Interviewer: The target is a ketosteroid isomerase homolog from Pseudomonadota.

Target sequence: MAAARGDPAAGAARLASASPGHTQRKRIGRFHDDAAHTRQNRSRMIETENGMTEDERAIRELVDTWISASQSGDIATVLSLMTDDVVFLVPGQAPFGKREFEASAGAMKGAGLDIEGGSEIEEICVLGDWAYLRNRIDMTIRAPGGAAPVRRQGRTLTILRKEADGRWRLARDANLVMPVPPESA

Starting minibinder: SRSAPFKSEAARQRFMELLKELKAEFNAKVATLTPEEQKKYSKEFVKEMIRRLKALAKPKFQKFLDNLGKALANASPPAIVFMMNILYQLAED

Here is the predicted structure of the unmutated complex.
Amino acid sequence: MAAARGDPAAGAARLASASPGHTQRKRIGRFHDDAAHTRQNRSRMIETENGMTEDERAIRELVDTWISASQSGDIATVLSLMTDDVVFLVPGQAPFGKREFEASAGAMKGAGLDIEGGSEIEEICVLGDWAYLRNRIDMTIRAPGGAAPVRRQGRTLTILRKEADGRWRLARDANLVMPVPPESA
Amino acid sequence: SRSAPFKSEAARQRFMELLKELKAEFNAKVATLTPEEQKKYSKEFVKEMIRRLKALAKPKFQKFLDNLGKALANASPPAIVFMMNILYQLAED
Repeated sequence: MAAARGDPAAGAARLASASPGHTQRKRIGRFHDDAAHTRQNRSRMIETENGMTEDERAIRELVDTWISASQSGDIATVLSLMTDDVVFLVPGQAPFGKREFEASAGAMKGAGLDIEGGSEIEEICVLGDWAYLRNRIDMTIRAPGGAAPVRRQGRTLTILRKEADGRWRLARDANLVMPVPPESA
Repeated sequence: SRSAPFKSEAARQRFMELLKELKAEFNAKVATLTPEEQKKYSKEFVKEMIRRLKALAKPKFQKFLDNLGKALANASPPAIVFMMNILYQLAED
């Protein structure tokens, strides 16, 4: 049974990595702004000067916002980056949605857990109003009270949708971030 | 040291063993329940889990466990399972 197979290490990946694109800062060049009606139109139809499409830039910005909001405990911002019908897939758990994510994030924050780390985006592929993102994650979780920090590493595969308001949002997240075994003596 | 937040090395080992038992019990029970029943069961489960885990911990970690219990008071089953997994990793060193 899936619940009975709940490997503690596999289960812990769920919430520690509930923030896709997570914790590695990527330097983001922001080339468009609110002011350039004429120049922005040309840029949006062509790859930007640093080789990224506007959609790819927006997705990279989404990832950066997710990471920074997660580290600051800004749960409302993280929730705003996902679709209402988002589904998270984590080994050893039934699929869960936005409400469960919010509860878990709130529990971590309320308990005083501190999450640090980063991500490296390995692949972004934009297919019209859909995209997929493969991200390599490294995280450290610290609790008060003297416990050793917990390390988690692995990949996520994320499906995003550009919604009617023109914003990209996370729609599906398959999370393979797993505990890193403690170094043994 | 690996036992630092726990009363002893034996307590640390028991903490990990207890979490495995608790998670199996929780998952098995939740699978038989309606959403309303899960809410009631989860609340009582969290209280008992925290009580038992605190008996193995030193005061600073007991305070953390108390805060966790409060944070989980109305949490969904996936959130509770996740936190049990985090607790296990915190002890696993």

Designer: All structures and binding outcomes here are computed predictions, not measurements.

Interviewer: The first step edits binder Asp93 to Ala. What happens?

Designer: Asp93, the binder's last residue, grazes target Ala148, Pro149 and Pro182. The edit is predicted to be helpful and enters the parent sequence, the best design so far. Alanine keeps those light contacts and also brushes target Val150. A small, uncharged side chain probably suits this nonpolar patch better.

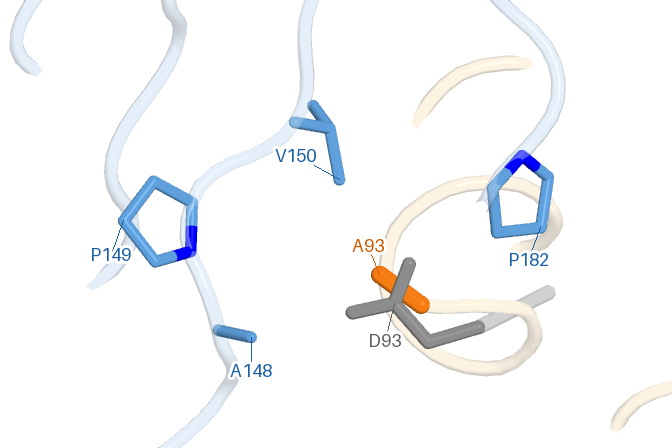
Binder Asp93 to Ala beside target Ala148, Pro149, Val150 and Pro182, with the old side chain gray, the new one orange and target residues blue. Dashes in these pictures mark polar contacts in a single prediction; the description keeps to bonds found in a majority of the models.

Interviewer: What about binder Pro5 to Phe with Phe64 to Leu?

Designer: Pro5 rests on target loop residues Gly146 and Ala147, and Phe64, in helix 3, on target Leu113, Ala143 and Pro144. This variant is expected to be a much weaker binder, so the parent sequence stands. No reliable pose emerges. Either edit could spoil the fit against that loop.

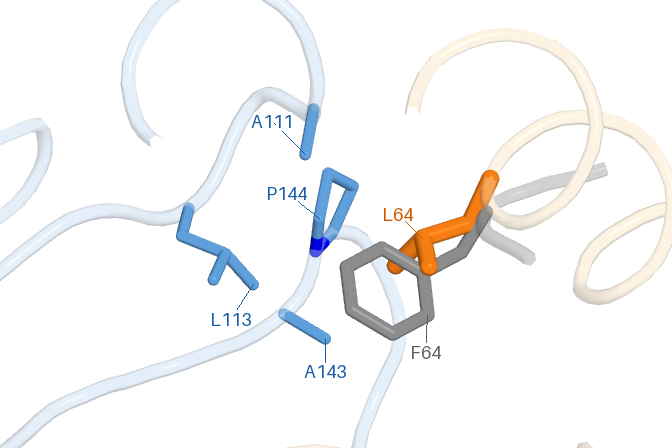
Binder Phe64 to Leu near target Ala111, Leu113, Ala143 and Pro144.

Interviewer: And binder Arg2 to Leu, Phe61 to Pro and Gln89 to Asn?

Designer: Arg2 has no lasting contact, and Phe61 leans on target Gly145. Gln89, in helix 4, meets target Val150 and Pro179 and hydrogen-bonds to Arg152 and the Arg151 backbone. By the model, the variant is far less likely to bind, and it is dropped. Its placement is uncertain, but proline may distort helix 3, and asparagine may be too short for those hydrogen bonds.

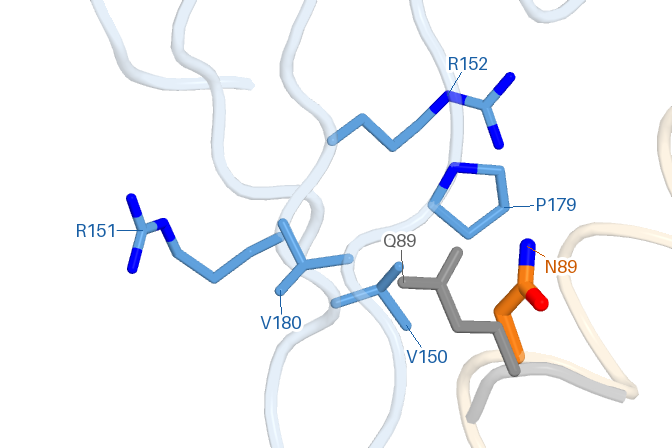
Binder Gln89 to Asn near target Val150, Arg151, Arg152 and Pro179.

Interviewer: How do binder Arg2 to Lys and Pro78 to Asn fare?

Designer: Arg2 has no steady partner, while Pro78, in helix 4, skims target Gln93. The pair is predicted to be harmless but no improvement, and is not kept. Lys2 stays unengaged, and Asn78 hydrogen-bonds to target Glu100, perhaps only replacing bonds to water.

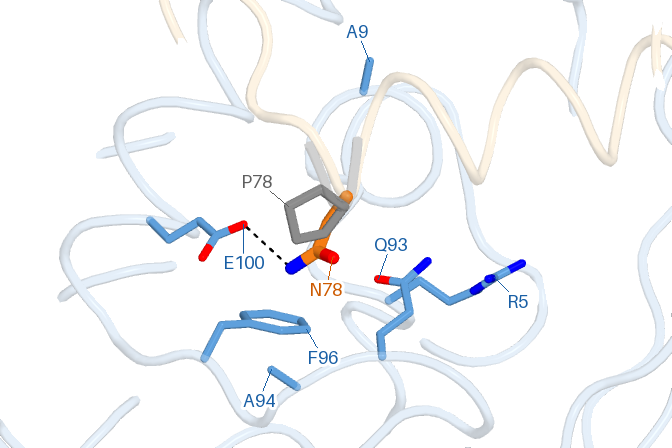
Binder Pro78 to Asn near target Gln93, Phe96 and Glu100.

Interviewer: What does binder Val81 to Thr do?

Designer: Val81, in helix 4, only just reaches target Gln93. Binding is about as likely as before, by the model, and valine stays. Thr81 has no stable contact, the binder shifts, and its Pro78 meets target Arg5. Position 81 seems peripheral.

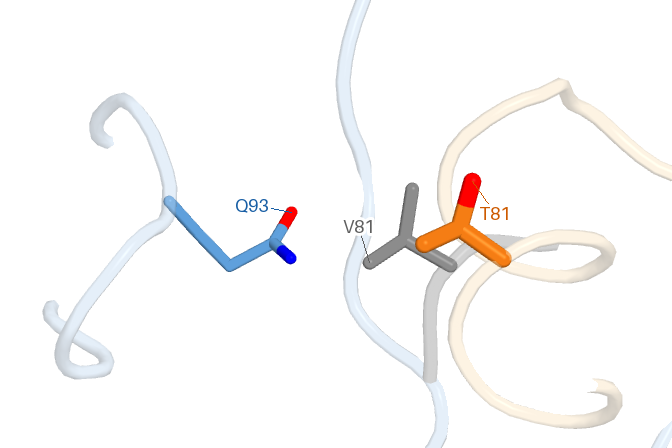
Binder Val81 to Thr beside target Gln93.

Interviewer: The next step pairs binder Ala71 to Gly with Ser76 to Pro.

Designer: Ala71, in helix 3, sits against target Ala107, Gly110 and Ala111, and loop residue Ser76 brushes target Glu100. The result is expected to be a much stronger binder, and both edits join the parent sequence.

Pro76 nestles against target Glu100 and Ala103, while Gly71 merely grazes Ala107. Binder Asn67, Leu72 and Phe82 gain contacts with target Ala111, Ala107 and Ala12, respectively. Proline may stiffen the loop and glycine may let the helices settle together, but their contributions cannot be separated.

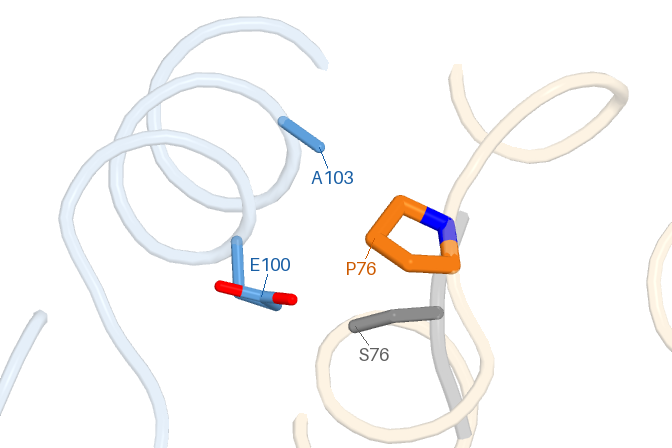
Binder Ser76 to Pro beside target Glu100 and Ala103.

Interviewer: What about binder Phe61 to Thr, Ala79 to Phe and Met83 to Tyr?

Designer: Phe61 touches target Gly145. From helix 4, Ala79 meets target Ala103 and Ser104, and Met83 meets target Met108. The combination is predicted to be very harmful and is discarded.

Thr61 only skims the target loop, Phe79 reaches target residues including Phe96, and Tyr83 hydrogen-bonds to target Ser104. The binder shifts, and its Leu72, Pro76 and Pro78 lose contacts with the target helix. The bulky rings plausibly disrupt a close fit.

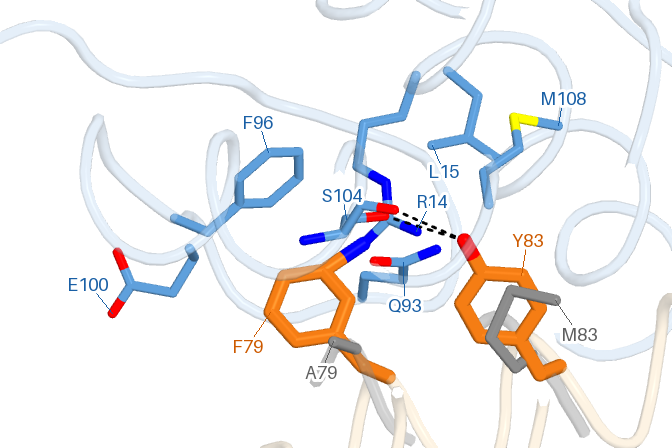
Binder Ala79 to Phe and Met83 to Tyr near target Phe96, Glu100, Ser104 and Met108.

Interviewer: And binder Pro5 to Asn, Met83 to Phe and Gln89 to Trp?

Designer: Pro5 lies on target Gly146 and Ala147, Met83 on target Met108, and Gln89 engages target Val150, Pro179 and Arg152. Binding becomes far less likely, by the model, so none is kept. With no dependable pose, crowding by the rings and loss of the Arg152 hydrogen bond are only guesses.

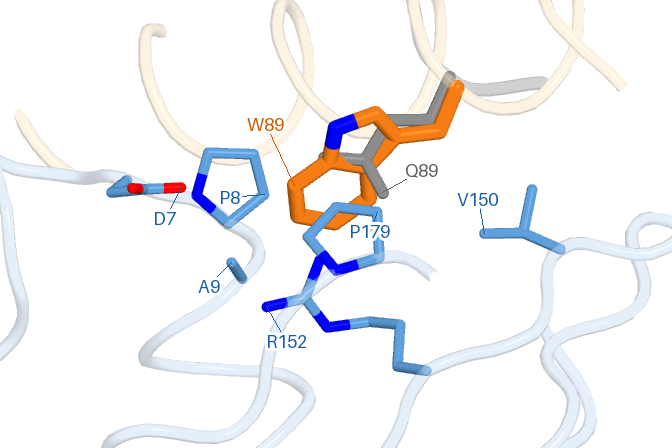
Binder Gln89 to Trp near target Val150, Arg152 and Pro179.

Interviewer: What happens with binder Phe82 to Asn?

Designer: Phe82, in helix 4, contacts target Pro8, Ala9, Ala12, Ser104 and Met108. The edit is predicted to be harmless, with no real gain, and the parent sequence is unchanged. Asn82 hydrogen-bonds to target Ser104 and the Arg14 backbone. Binder Ile86 gains target Met108, while binder Asn85 loses target Pro8. The new interactions may offset the missing ring.

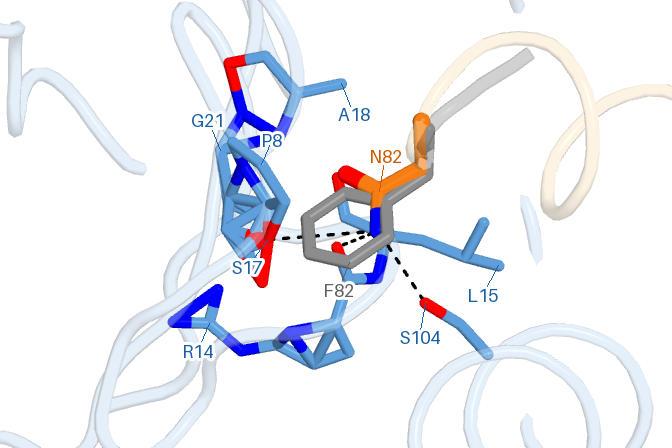
Binder Phe82 to Asn near target Pro8, Arg14 and Ser104.

Interviewer: How about binder Leu68 to Ala, Pro78 to Glu and Leu90 to Tyr?

Designer: Leu68, in helix 3, presses on target Ala107 and Ala111. Pro78 touches target Glu100 and makes a backbone hydrogen bond to Gln93. Leu90, in helix 4, covers target Ala143, Ala147 and Val150. A much weaker binder is expected, and the edits are dropped.

Tyr90 keeps leucine's partners, adding target Ile141 and a hydrogen bond to the Ala143 backbone. However, Ala68 and Glu78 make only faint contact, and helix 3 loses packing. Repulsion between binder Glu78 and target Glu100 may contribute.

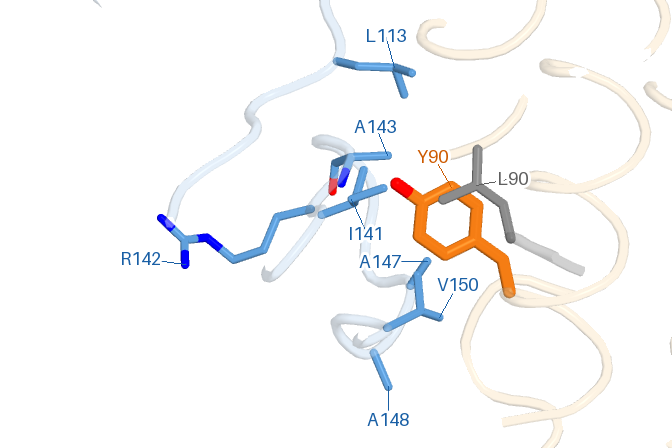
Binder Leu90 to Tyr near target Ile141, Ala143, Ala147 and Val150.

Interviewer: Next come binder Asn67 to Tyr, Ala79 to Asp and Ile86 to Asn.

Designer: Asn67 rests on target Ala111, and Ala79 on target Ala103 and Ser104. Ile86, in helix 4, brushes target Ala9, Leu113 and Ile141. This step is predicted to be strongly harmful and is not carried forward. No trustworthy pose results, though burying a charge at 79 or a polar group at 86 could be costly.

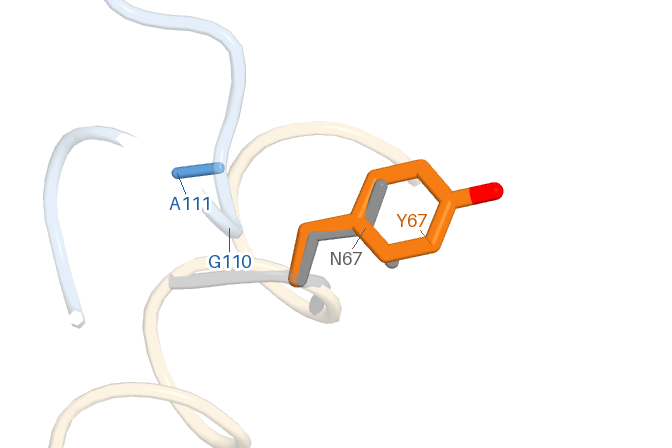
Binder Asn67 to Tyr, laid onto the earlier design's pose, beside target Gly110 and Ala111.

Interviewer: What of binder Ala75 to Leu with Ala93 to Met?

Designer: Both are loop residues with light contacts, Ala75 to target Ala103, and Ala93 to target Ala148, Pro149 and Val150. The variant is much less likely to bind, by the model, so both alanines stay.

Leu75 presses on target Ala103 and Ser104, and Met93 on target Ala148 and Pro182. The binder moves, and its Leu72, Pro76 and Pro78 again lose contacts, suggesting that added bulk displaces it along the target helix.

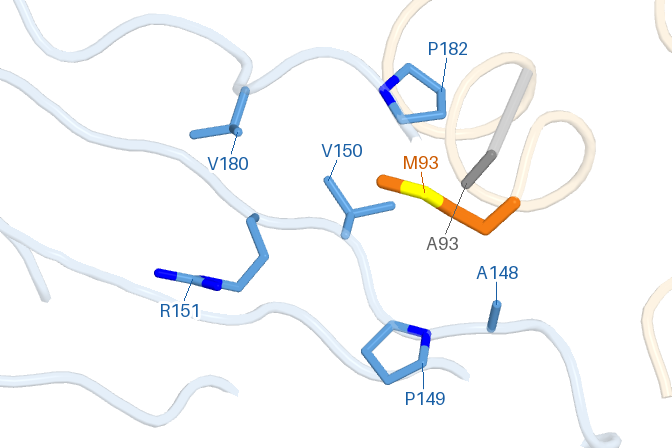
Binder Ala93 to Met near target Ala148, Pro149, Val150 and Pro182.

Interviewer: And binder Leu68 to Val, Phe82 to Asn and Gln89 to Glu?

Designer: Leu68 meets target Ala107 and Ala111, Phe82 spans target residues including Pro8, Ser104 and Met108, and Gln89 hydrogen-bonds to target Arg152. This design is expected to be a stronger binder and becomes the parent sequence.

Glu89 forms a salt bridge with target Arg152 while keeping Val150 and Pro179. Asn82 hydrogen-bonds to target Ser104, and Val68 grazes target Ala111. Binder Met83 gains target Ala107 and Leu113, and binder Ile86 gains target Met108. Since Asn82 alone changes little, the salt bridge is a plausible cause, but no variant isolates it.

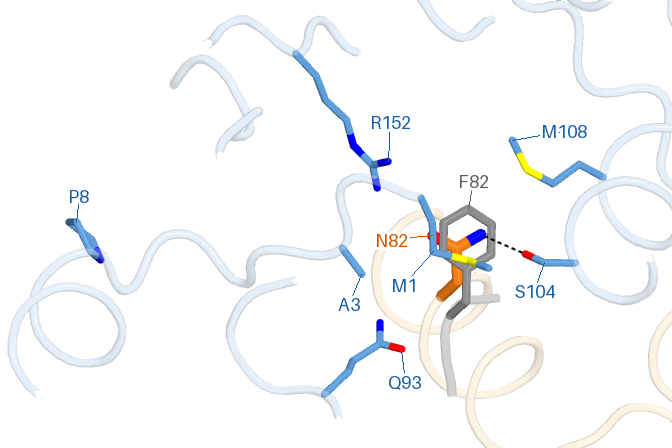
Binder Phe82 to Asn near target Pro8, Ser104 and Met108.

Interviewer: What follows from binder Pro5 to Gln, Lys23 to Glu and Glu89 to Val?

Designer: Pro5 lies on target Gly146 and Ala147, Lys23 in helix 1 skims target Arg5, and Glu89 pairs with target Arg152. Together the edits are predicted to be very harmful, and none is retained.

Gln5 holds only target Ala147, and Glu23 brushes target Gly92. Val89 touches target Pro8, Val150 and Arg152 but cannot form a salt bridge. That loss probably matters, as may the contacts that binder Phe61 and Leu90 give up.

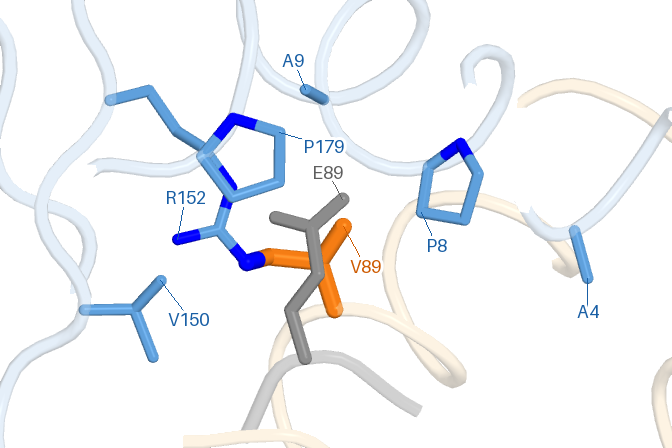
Binder Glu89 to Val near target Pro8, Val150, Arg152 and Pro179.

Interviewer: What about binder Asn85 to Asp?

Designer: Asn85, in helix 4, lightly contacts target Gln93 and Arg152. The variant is expected to be an about equally strong binder, and asparagine stays. Asp85 only grazes target Pro8, so its charge apparently finds no partner.

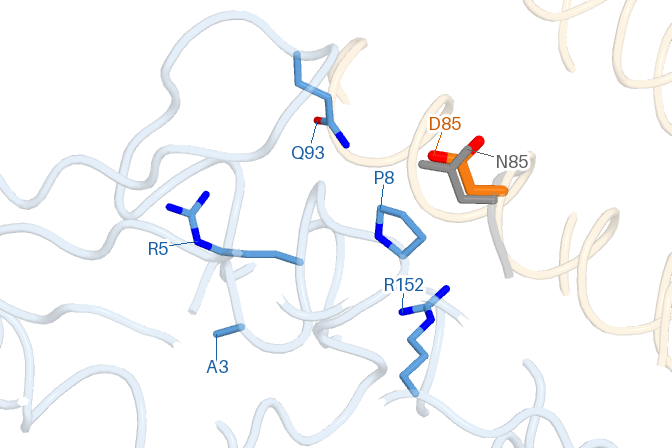
Binder Asn85 to Asp near target Pro8, Gln93 and Arg152.

Interviewer: Which design ranks best overall?

Designer: The one carrying Leu68 to Val, Ala71 to Gly, Ser76 to Pro, Phe82 to Asn, Gln89 to Glu and Asp93 to Ala. It is expected to be a much stronger binder than the start, with a confidently predicted interface.

Its sequence: SRSAPFKSEAARQRFMELLKELKAEFNAKVATLTPEEQKKYSKEFVKEMIRRLKALAKPKFQKFLDNVGKGLANAPPPAIVNMMNILYELAEA

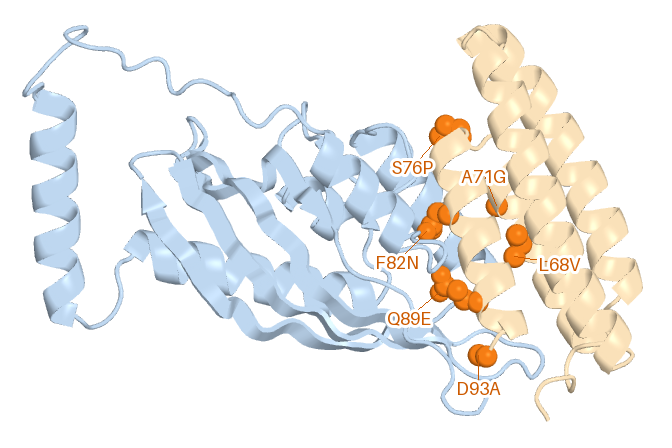
The whole final complex, with the target pale blue, the binder pale orange and side chains that differ from the start as orange spheres.

Interviewer: What does this target want from a binder?

Designer: The predictions favor a close, largely nonpolar fit along the target helix from Glu100 to Ala111. That means small binder residues at 71, 75 and 79, proline at 76, and hydrophobic Leu72, Met83 and Ile86 against target Ala107, Met108 and Leu113. Binder position 82 accepts either phenylalanine or an asparagine bonded to target Ser104.

Along the target stretch from Ala143 to Val150, they favor nonpolar binder Pro5, Phe61, Phe64 and Leu90, with alanine at 93 and glutamate at 89 facing target Arg152.

They disfavor bulk at binder positions 75, 79 and 83, acids at 78 and 79, a polar residue at 86, replacing Pro5, and losing the polar reach of position 89. These warnings come from combined edits, so each is tentative. Above all, avoid adding local contacts at the expense of the fit along the target helix.